Mutating a minibinder against ribosomal protein L17

The binder covers a surface of 50S ribosomal protein L17, from Bacteria candidate phyla, where a helical face lies beside a set of strands and their loops. The surface mixes hydrophobic and polar side chains with several lysines and arginines. The binder, a 93-residue helical protein, meets it mainly through helices 1, 2 and 4. All complex structures here are predictions, and every effect on binding is computed from them rather than measured.

Target sequence: MRHRRKGSRLNRKSNQLKALLRNLVTSLVLNDSIITTEAKVKTLIPVFDRLVLKGRKQEKREAIRDVKKVLFGEVAQRKFIEEIVPALEGRTSGFTTRTKIGFRDGDNAPIYKISILTEGVFSNQNPEVKSEKSEKIEA

Starting binder: QDEKELKIKTALKAIEIALEAAEEDPDEAKIAFANALIFLLENGNYEGFDKVSAAAKRYKGAGGLFSEAIYFASAYFKDNEELYQEFLRRLSQ

Modelled complex:
Amino acid sequence: MRHRRKGSRLNRKSNQLKALLRNLVTSLVLNDSIITTEAKVKTLIPVFDRLVLKGRKQEKREAIRDVKKVLFGEVAQRKFIEEIVPALEGRTSGFTTRTKIGFRDGDNAPIYKISILTEGVFSNQNPEVKSEKSEKIEA
Amino acid sequence: QDEKELKIKTALKAIEIALEAAEEDPDEAKIAFANALIFLLENGNYEGFDKVSAAAKRYKGAGGLFSEAIYFASAYFKDNEELYQEFLRRLSQ
Repeated sequence: MRHRRKGSRLNRKSNQLKALLRNLVTSLVLNDSIITTEAKVKTLIPVFDRLVLKGRKQEKREAIRDVKKVLFGEVAQRKFIEEIVPALEGRTSGFTTRTKIGFRDGDNAPIYKISILTEGVFSNQNPEVKSEKSEKIEA
Repeated sequence: QDEKELKIKTALKAIEIALEAAEEDPDEAKIAFANALIFLLENGNYEGFDKVSAAAKRYKGAGGLFSEAIYFASAYFKDNEELYQEFLRRLSQ
């Protein structure tokens, strides 16, 4: 029996909403921060946290494969695996911080800025410059 | 260069996705628009900024998109008055 086919119209809507979430995560990775609503923060944070754990896989090909399922574009994927994941090493959770910046005009929903803790941990805005002094490589 | 171009592509894709889903989540377009403009400006990508702004003008409810983007920009650039004023100037073109 195939009475479960009614979901195809809802799948179009669901696919659009999934693409919005992936786009938010991608934007967060590319810009180190993102501005969004409280509802999206609750959805975004778990997705980002899981993605960090997937990016830590010992086999780089597996990590890239998993990251590609979420992040759009090679630039974001490469930045995430090669810069963001290593900068978050040692953390088991709490990879981002959030700051309420206001309320949306229409429905007064809280609006947050979400930042990856690479700026708060070791990145200091210019991780390439800091890395040139080889602080992390001497080990 | 190529990194700058890929950020433009990502921002334009975000707006396209948000505009296509606007009937299902109208406020997501406002958020995507604000994010795209803020980060394009922060990266010095004025061509991308103007393209995204122009595309949004054809969207139903465009006034709400611009008003919301200005609100987010005032909070985001609170410590950078020069970028905030440039945001306002370019958006009003």

Each mutation is made in the binder, on the best design so far, and is judged against that design.

Mutant 1. A18->R is predicted to diminish binding. On helix 1, alanine only grazes the target's L20, whereas arginine rests against it. Elsewhere, the binder's K13 leaves the target's F72, and the binder's Y71 loses its hydrogen bond to the backbone of target F103. A long, positive side chain may be a poor match for this hydrophobic spot on a basic protein. The starting design stays.

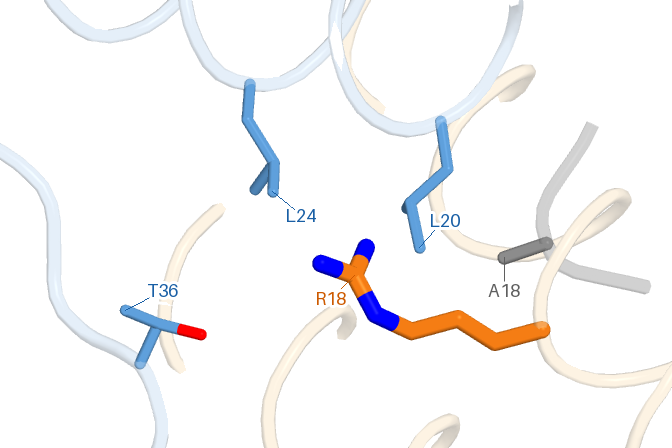
A18->R beside target L20, L24 and T36, with the old side chain in gray, the new one in orange and target residues in blue. Here and below, any dashes link polar atoms that lie close in one sampled model; only those that persist from model to model count as bonds in the text.

Mutant 2. E68->Q leaves predicted binding about the same and is not kept. The glutamate on helix 4 lies against target R104, while glutamine hydrogen-bonds to target D105 instead, apparently an even exchange. The binder's K13 and Y71 lose the same contacts as in mutant 1, so those losses alone probably do not explain that result.

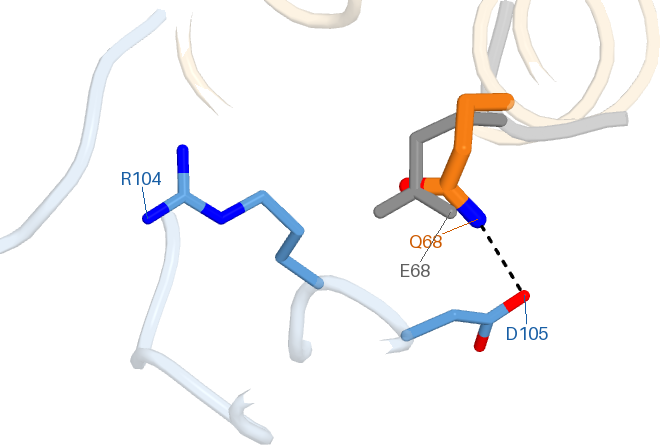
E68->Q with target R104 and D105.

Mutant 3. With E28->K, binding is predicted to diminish sharply. This helix 2 glutamate touches target L20 and forms a salt bridge with target K40. Lysine keeps the L20 contact but replaces the attraction with a like charge, a likely cause of the drop. The binder's F39 also loses touch with target I34, and its Y71 loses the bond to F103.

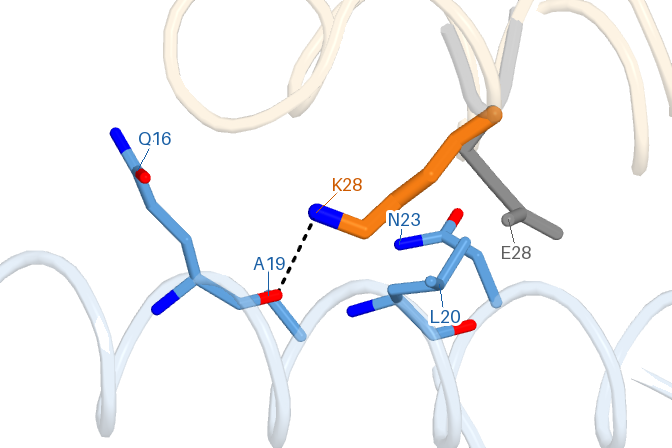
E28->K, with the old binder laid onto the new pose, near target Q16, A19, L20 and N23.

Mutant 4. Y76->F makes no appreciable difference to predicted binding. Either ring, projecting from helix 4, sits against target I35 and K113. The hydroxyl that distinguishes tyrosine thus seems dispensable in this design, but removing it gains nothing, and tyrosine stays.

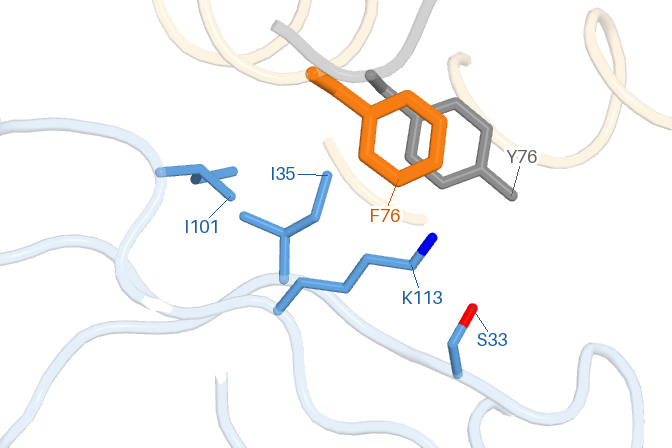
Y76->F among target S33, I35, I101 and K113.

Mutant 5. E28->V is also predicted to leave binding essentially unchanged. Valine cannot form the salt bridge to target K40, but it nestles against L20, L24 and K40 itself. Hydrophobic contact plausibly makes up for the lost ion pair. Read alongside mutant 3, this suggests that the position can do without a negative charge but copes badly with a positive one. Glutamate is retained.

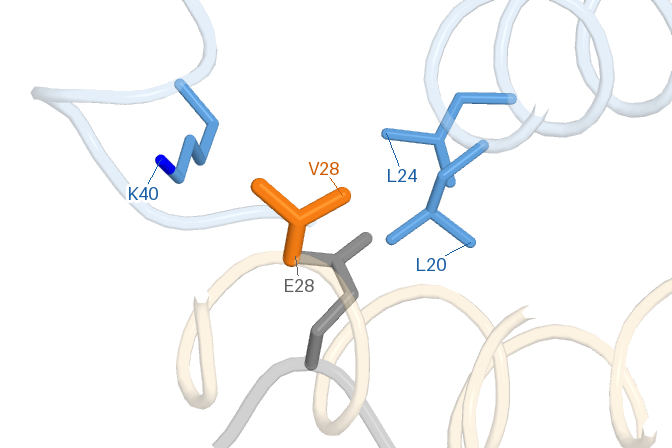
E28->V against target L20, L24 and K40.

Mutant 6. A large loss of binding is predicted for N35->W. The asparagine on helix 2 lies against target I35 and hydrogen-bonds to its backbone. With tryptophan, the binder cannot be placed reliably, so there are no new contacts to interpret. A small amide can reach the edge of a strand, and a bulky indole probably has no room there.

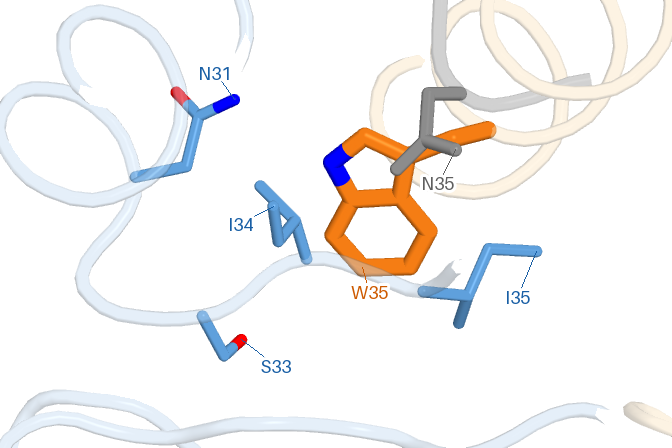
N35->W near target N31, S33, I34 and I35.

Mutant 7. A18->K is predicted to diminish binding greatly. Where alanine just brushes target L20, lysine reaches to N23, and the binder shifts on the target. The binder's I17 comes away from target A19 and L20, and its K13 from target F72. Both long, basic replacements at position 18 fare worse than alanine, though size and charge cannot be separated as causes.

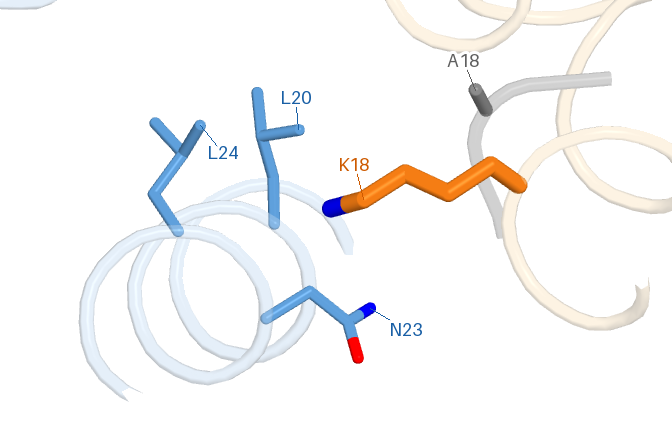
A18->K with target L20, N23 and L24.

Mutant 8. A14->L is predicted to boost binding greatly. Alanine on helix 1 hardly reaches target N23. Leucine packs against target N23, T26 and F72, and there is a backbone hydrogen bond with N23. The binder settles into a shifted pose, in which its I17 trades target L20 for F72 while its A21 and D25 pick up L20. Leucine appears to fill a hydrophobic space that alanine leaves open. This becomes the best design so far, and L14 is carried forward.

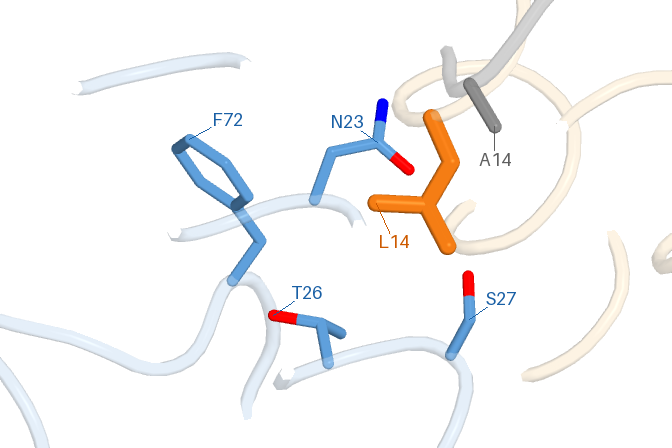
A14->L among target N23, T26, S27 and F72.

Mutant 9. For F39->M, predicted binding diminishes steeply. The helix 2 phenylalanine spreads across target N31, S33, I34 and I35, whereas methionine touches only N31. Both side chains are hydrophobic, so the difference is probably one of shape: a broad, rigid ring covers the strand in a way that a thin, flexible chain does not.

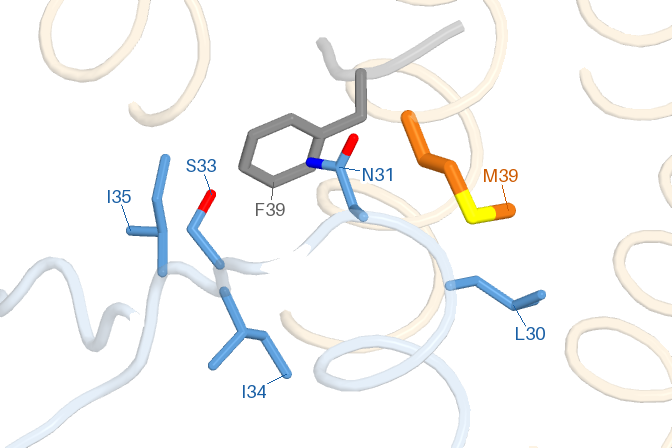
F39->M beside target L30, N31, S33, I34 and I35.

Mutant 10. I31->N has little effect on predicted binding and is not adopted. Isoleucine on helix 2 contacts target T36 and K40. Asparagine keeps T36, gives up K40 and adds a hydrogen bond to the backbone of target I35. With the strand's polar backbone within reach, a hydrogen bond can apparently stand in for some packing.

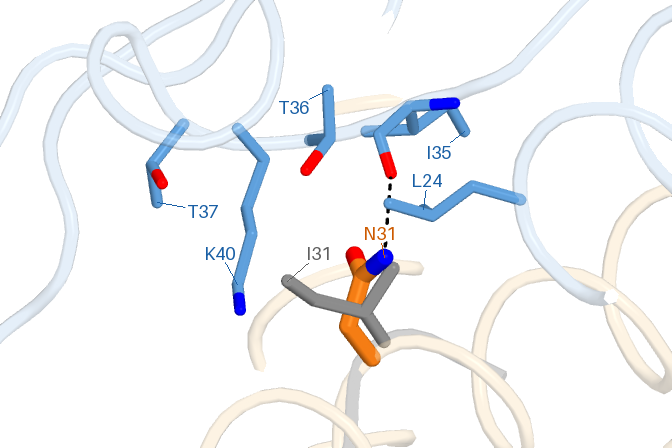
I31->N with target L24, I35, T36, T37 and K40.

Mutant 11. K30->E is predicted to boost binding. Neither residue at this helix 2 position makes a lasting contact with the target, and the only change elsewhere is that the binder's Y71 leaves target I111. The contacts do not explain the gain. One possibility is that a more negative binder suits this lysine- and arginine-rich target at longer range. E30 joins L14 in the best design so far.

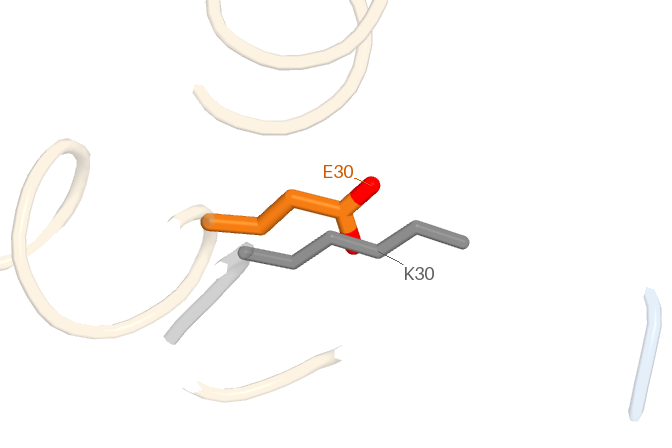
K30->E, with no target residue close enough to be drawn.

Mutant 12. I31->M diminishes binding in the prediction. In the current design isoleucine leans on target K40, and methionine lies against T36 and T37 instead. The binder's Y71 loses both its packing and its hydrogen bond with target F103. Since the compact asparagine is tolerated here, the longer methionine may be disturbing how the binder sits on the strands.

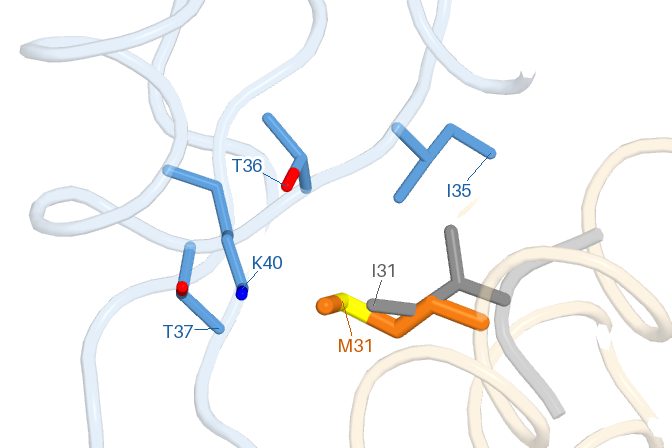
I31->M near target I35, T36, T37 and K40.

Mutant 13. Binding is predicted to diminish with L6->E. Both residues, near the start of helix 1, touch target V75, but a carboxylate is a poorer partner for valine than leucine is. The binder's E24 gains a salt bridge to target K13 and leaves Q16, while its L14 loses target S27. Added negative charge does not seem to help when it displaces a hydrophobic contact.

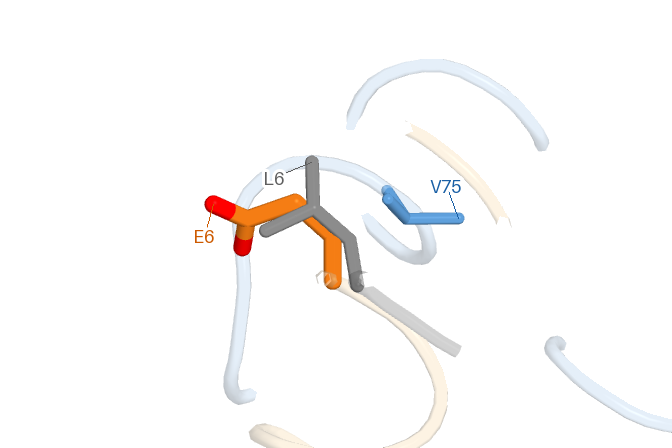
L6->E against target V75.

Mutant 14. F39->L is predicted to diminish binding by a wide margin. Like methionine, leucine holds on to target N31 alone, giving up the ring's contacts with S33 and I35. Farther away, the binder's L14 leaves target S27, its I17 leaves N23, and its D25 loses a salt bridge to K40. The similar results with methionine and leucine strengthen the inference that the aromatic ring matters.

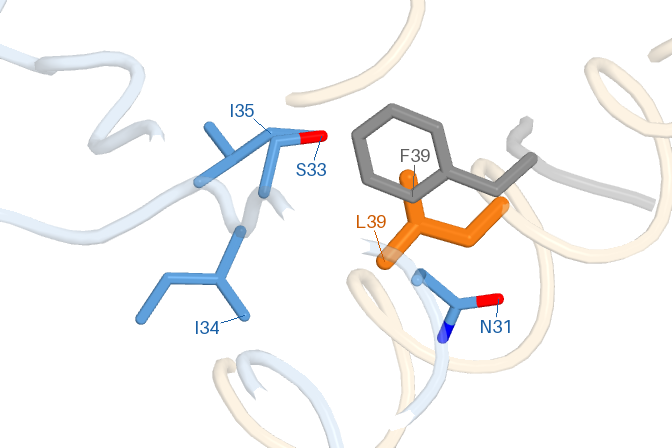
F39->L beside target N31, S33, I34 and I35.

Mutant 15. The prediction for F72->T is diminished binding. The binder's F72, on helix 4, spans target I35 and I111, while threonine reaches only I35. The binder's E24 also loses contact with target Q16. A small, partly polar side chain probably leaves these hydrophobic strand residues less well covered.

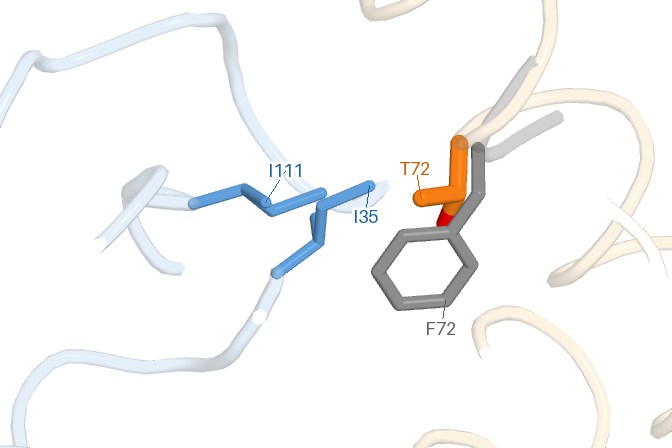
The binder's F72->T with target I35 and I111.

Mutant 16. D27->L is predicted to diminish binding severely. Aspartate on helix 2 forms a salt bridge with target R104, whereas leucine rests on K40. The binder's E68 now pairs with R104, but this does not restore predicted binding, and along helix 1 the contacts with target S27, N23 and Q16 lapse. An acid seems well suited to this spot between basic side chains.

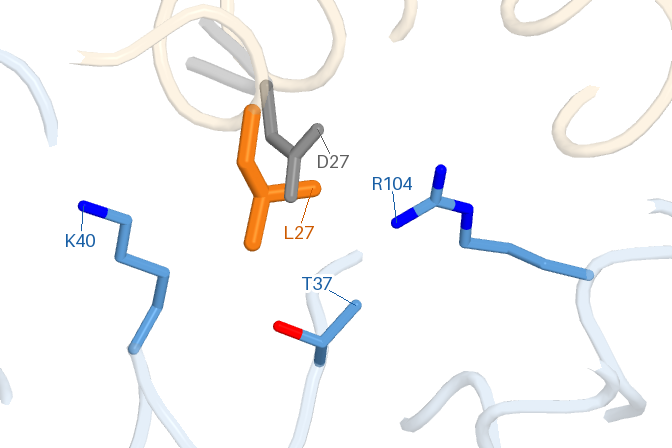
D27->L near target T37, K40 and R104.

Mutant 17. A21->I brings a large predicted drop in binding. Alanine on helix 1 fits against target Q16 and L20, and isoleucine keeps only L20. The binder's I17 leaves target N23 and its Y71 detaches from F103, although its E68 gains a salt bridge to R104. Unlike A14, this alanine is already in close contact, so a branched side chain may push the surfaces apart.

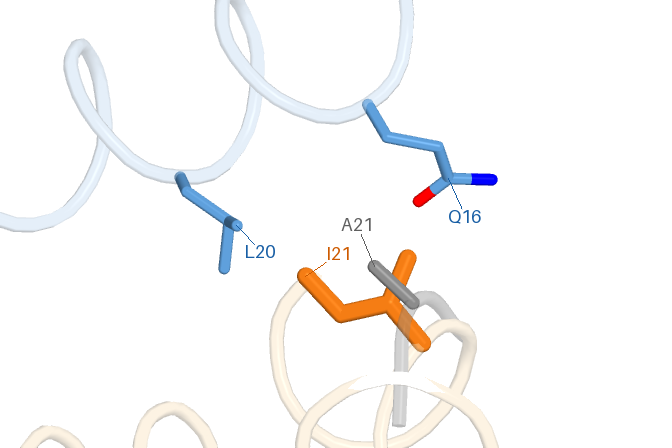
A21->I against target Q16 and L20.

Mutant 18. E28->P is predicted to diminish binding. Glutamate now packs against target L20, L24 and K40 as well as forming its salt bridge, and proline retains only L20. Helix 4 gains contacts with target R104 and I101, but helix 1 loses some with target N23, L20 and K13. Proline offers neither glutamate's charge nor valine's wider packing, which may explain the loss, and it may also strain helix 2.

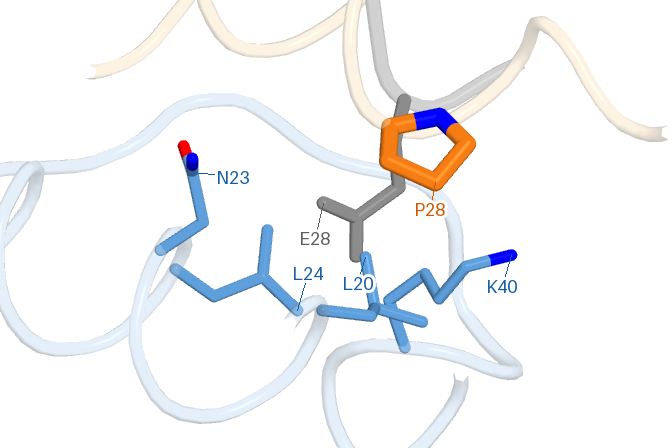
E28->P with target L20, N23, L24 and K40.

The best design overall is mutant 11, which carries A14->L and K30->E. Its modelled interface is confident, and it is predicted to bind far better than the starting design.

Final binder: QDEKELKIKTALKLIEIALEAAEEDPDEAEIAFANALIFLLENGNYEGFDKVSAAAKRYKGAGGLFSEAIYFASAYFKDNEELYQEFLRRLSQ

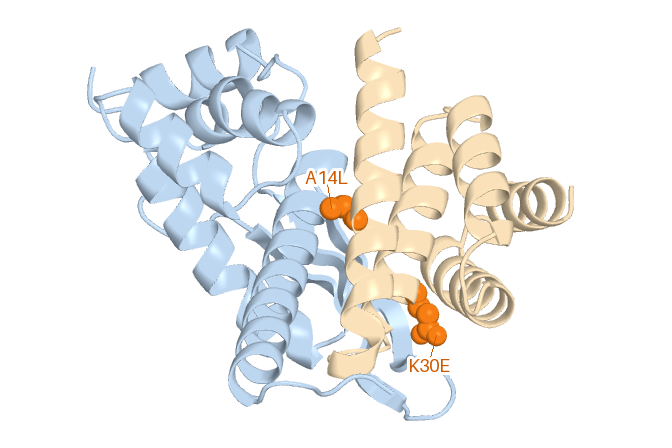
The whole final complex, with the target in pale blue, the binder in pale orange and the side chains that differ from the start as orange spheres.

On the target's helical face, the predictions favor hydrophobic side chains sized to the available space: leucine at binder position 14 against target N23, T26 and F72, leucine at 6 against V75, and small alanines at 18 and 21. Over the strands they favor aromatic rings on the binder, with F39 covering target N31, S33 and I35, F72 spanning I35 and I111, and either tyrosine or phenylalanine at 76. The binder's N35 supplies a compact hydrogen-bonding group for the strand backbone, while position 31 accepts isoleucine or asparagine.

Near the target's basic residues, the predictions favor aspartate at binder position 27 for R104 and glutamate at 28 for K40, although valine can serve at 28. They also prefer glutamate to lysine at 30, without any steady contact. They disfavor positive charge at 18 and 28, proline at 28, an acid at 6, leucine at 27, larger or longer side chains at 21, 31 and 35, and the loss of the ring at 39 or 72.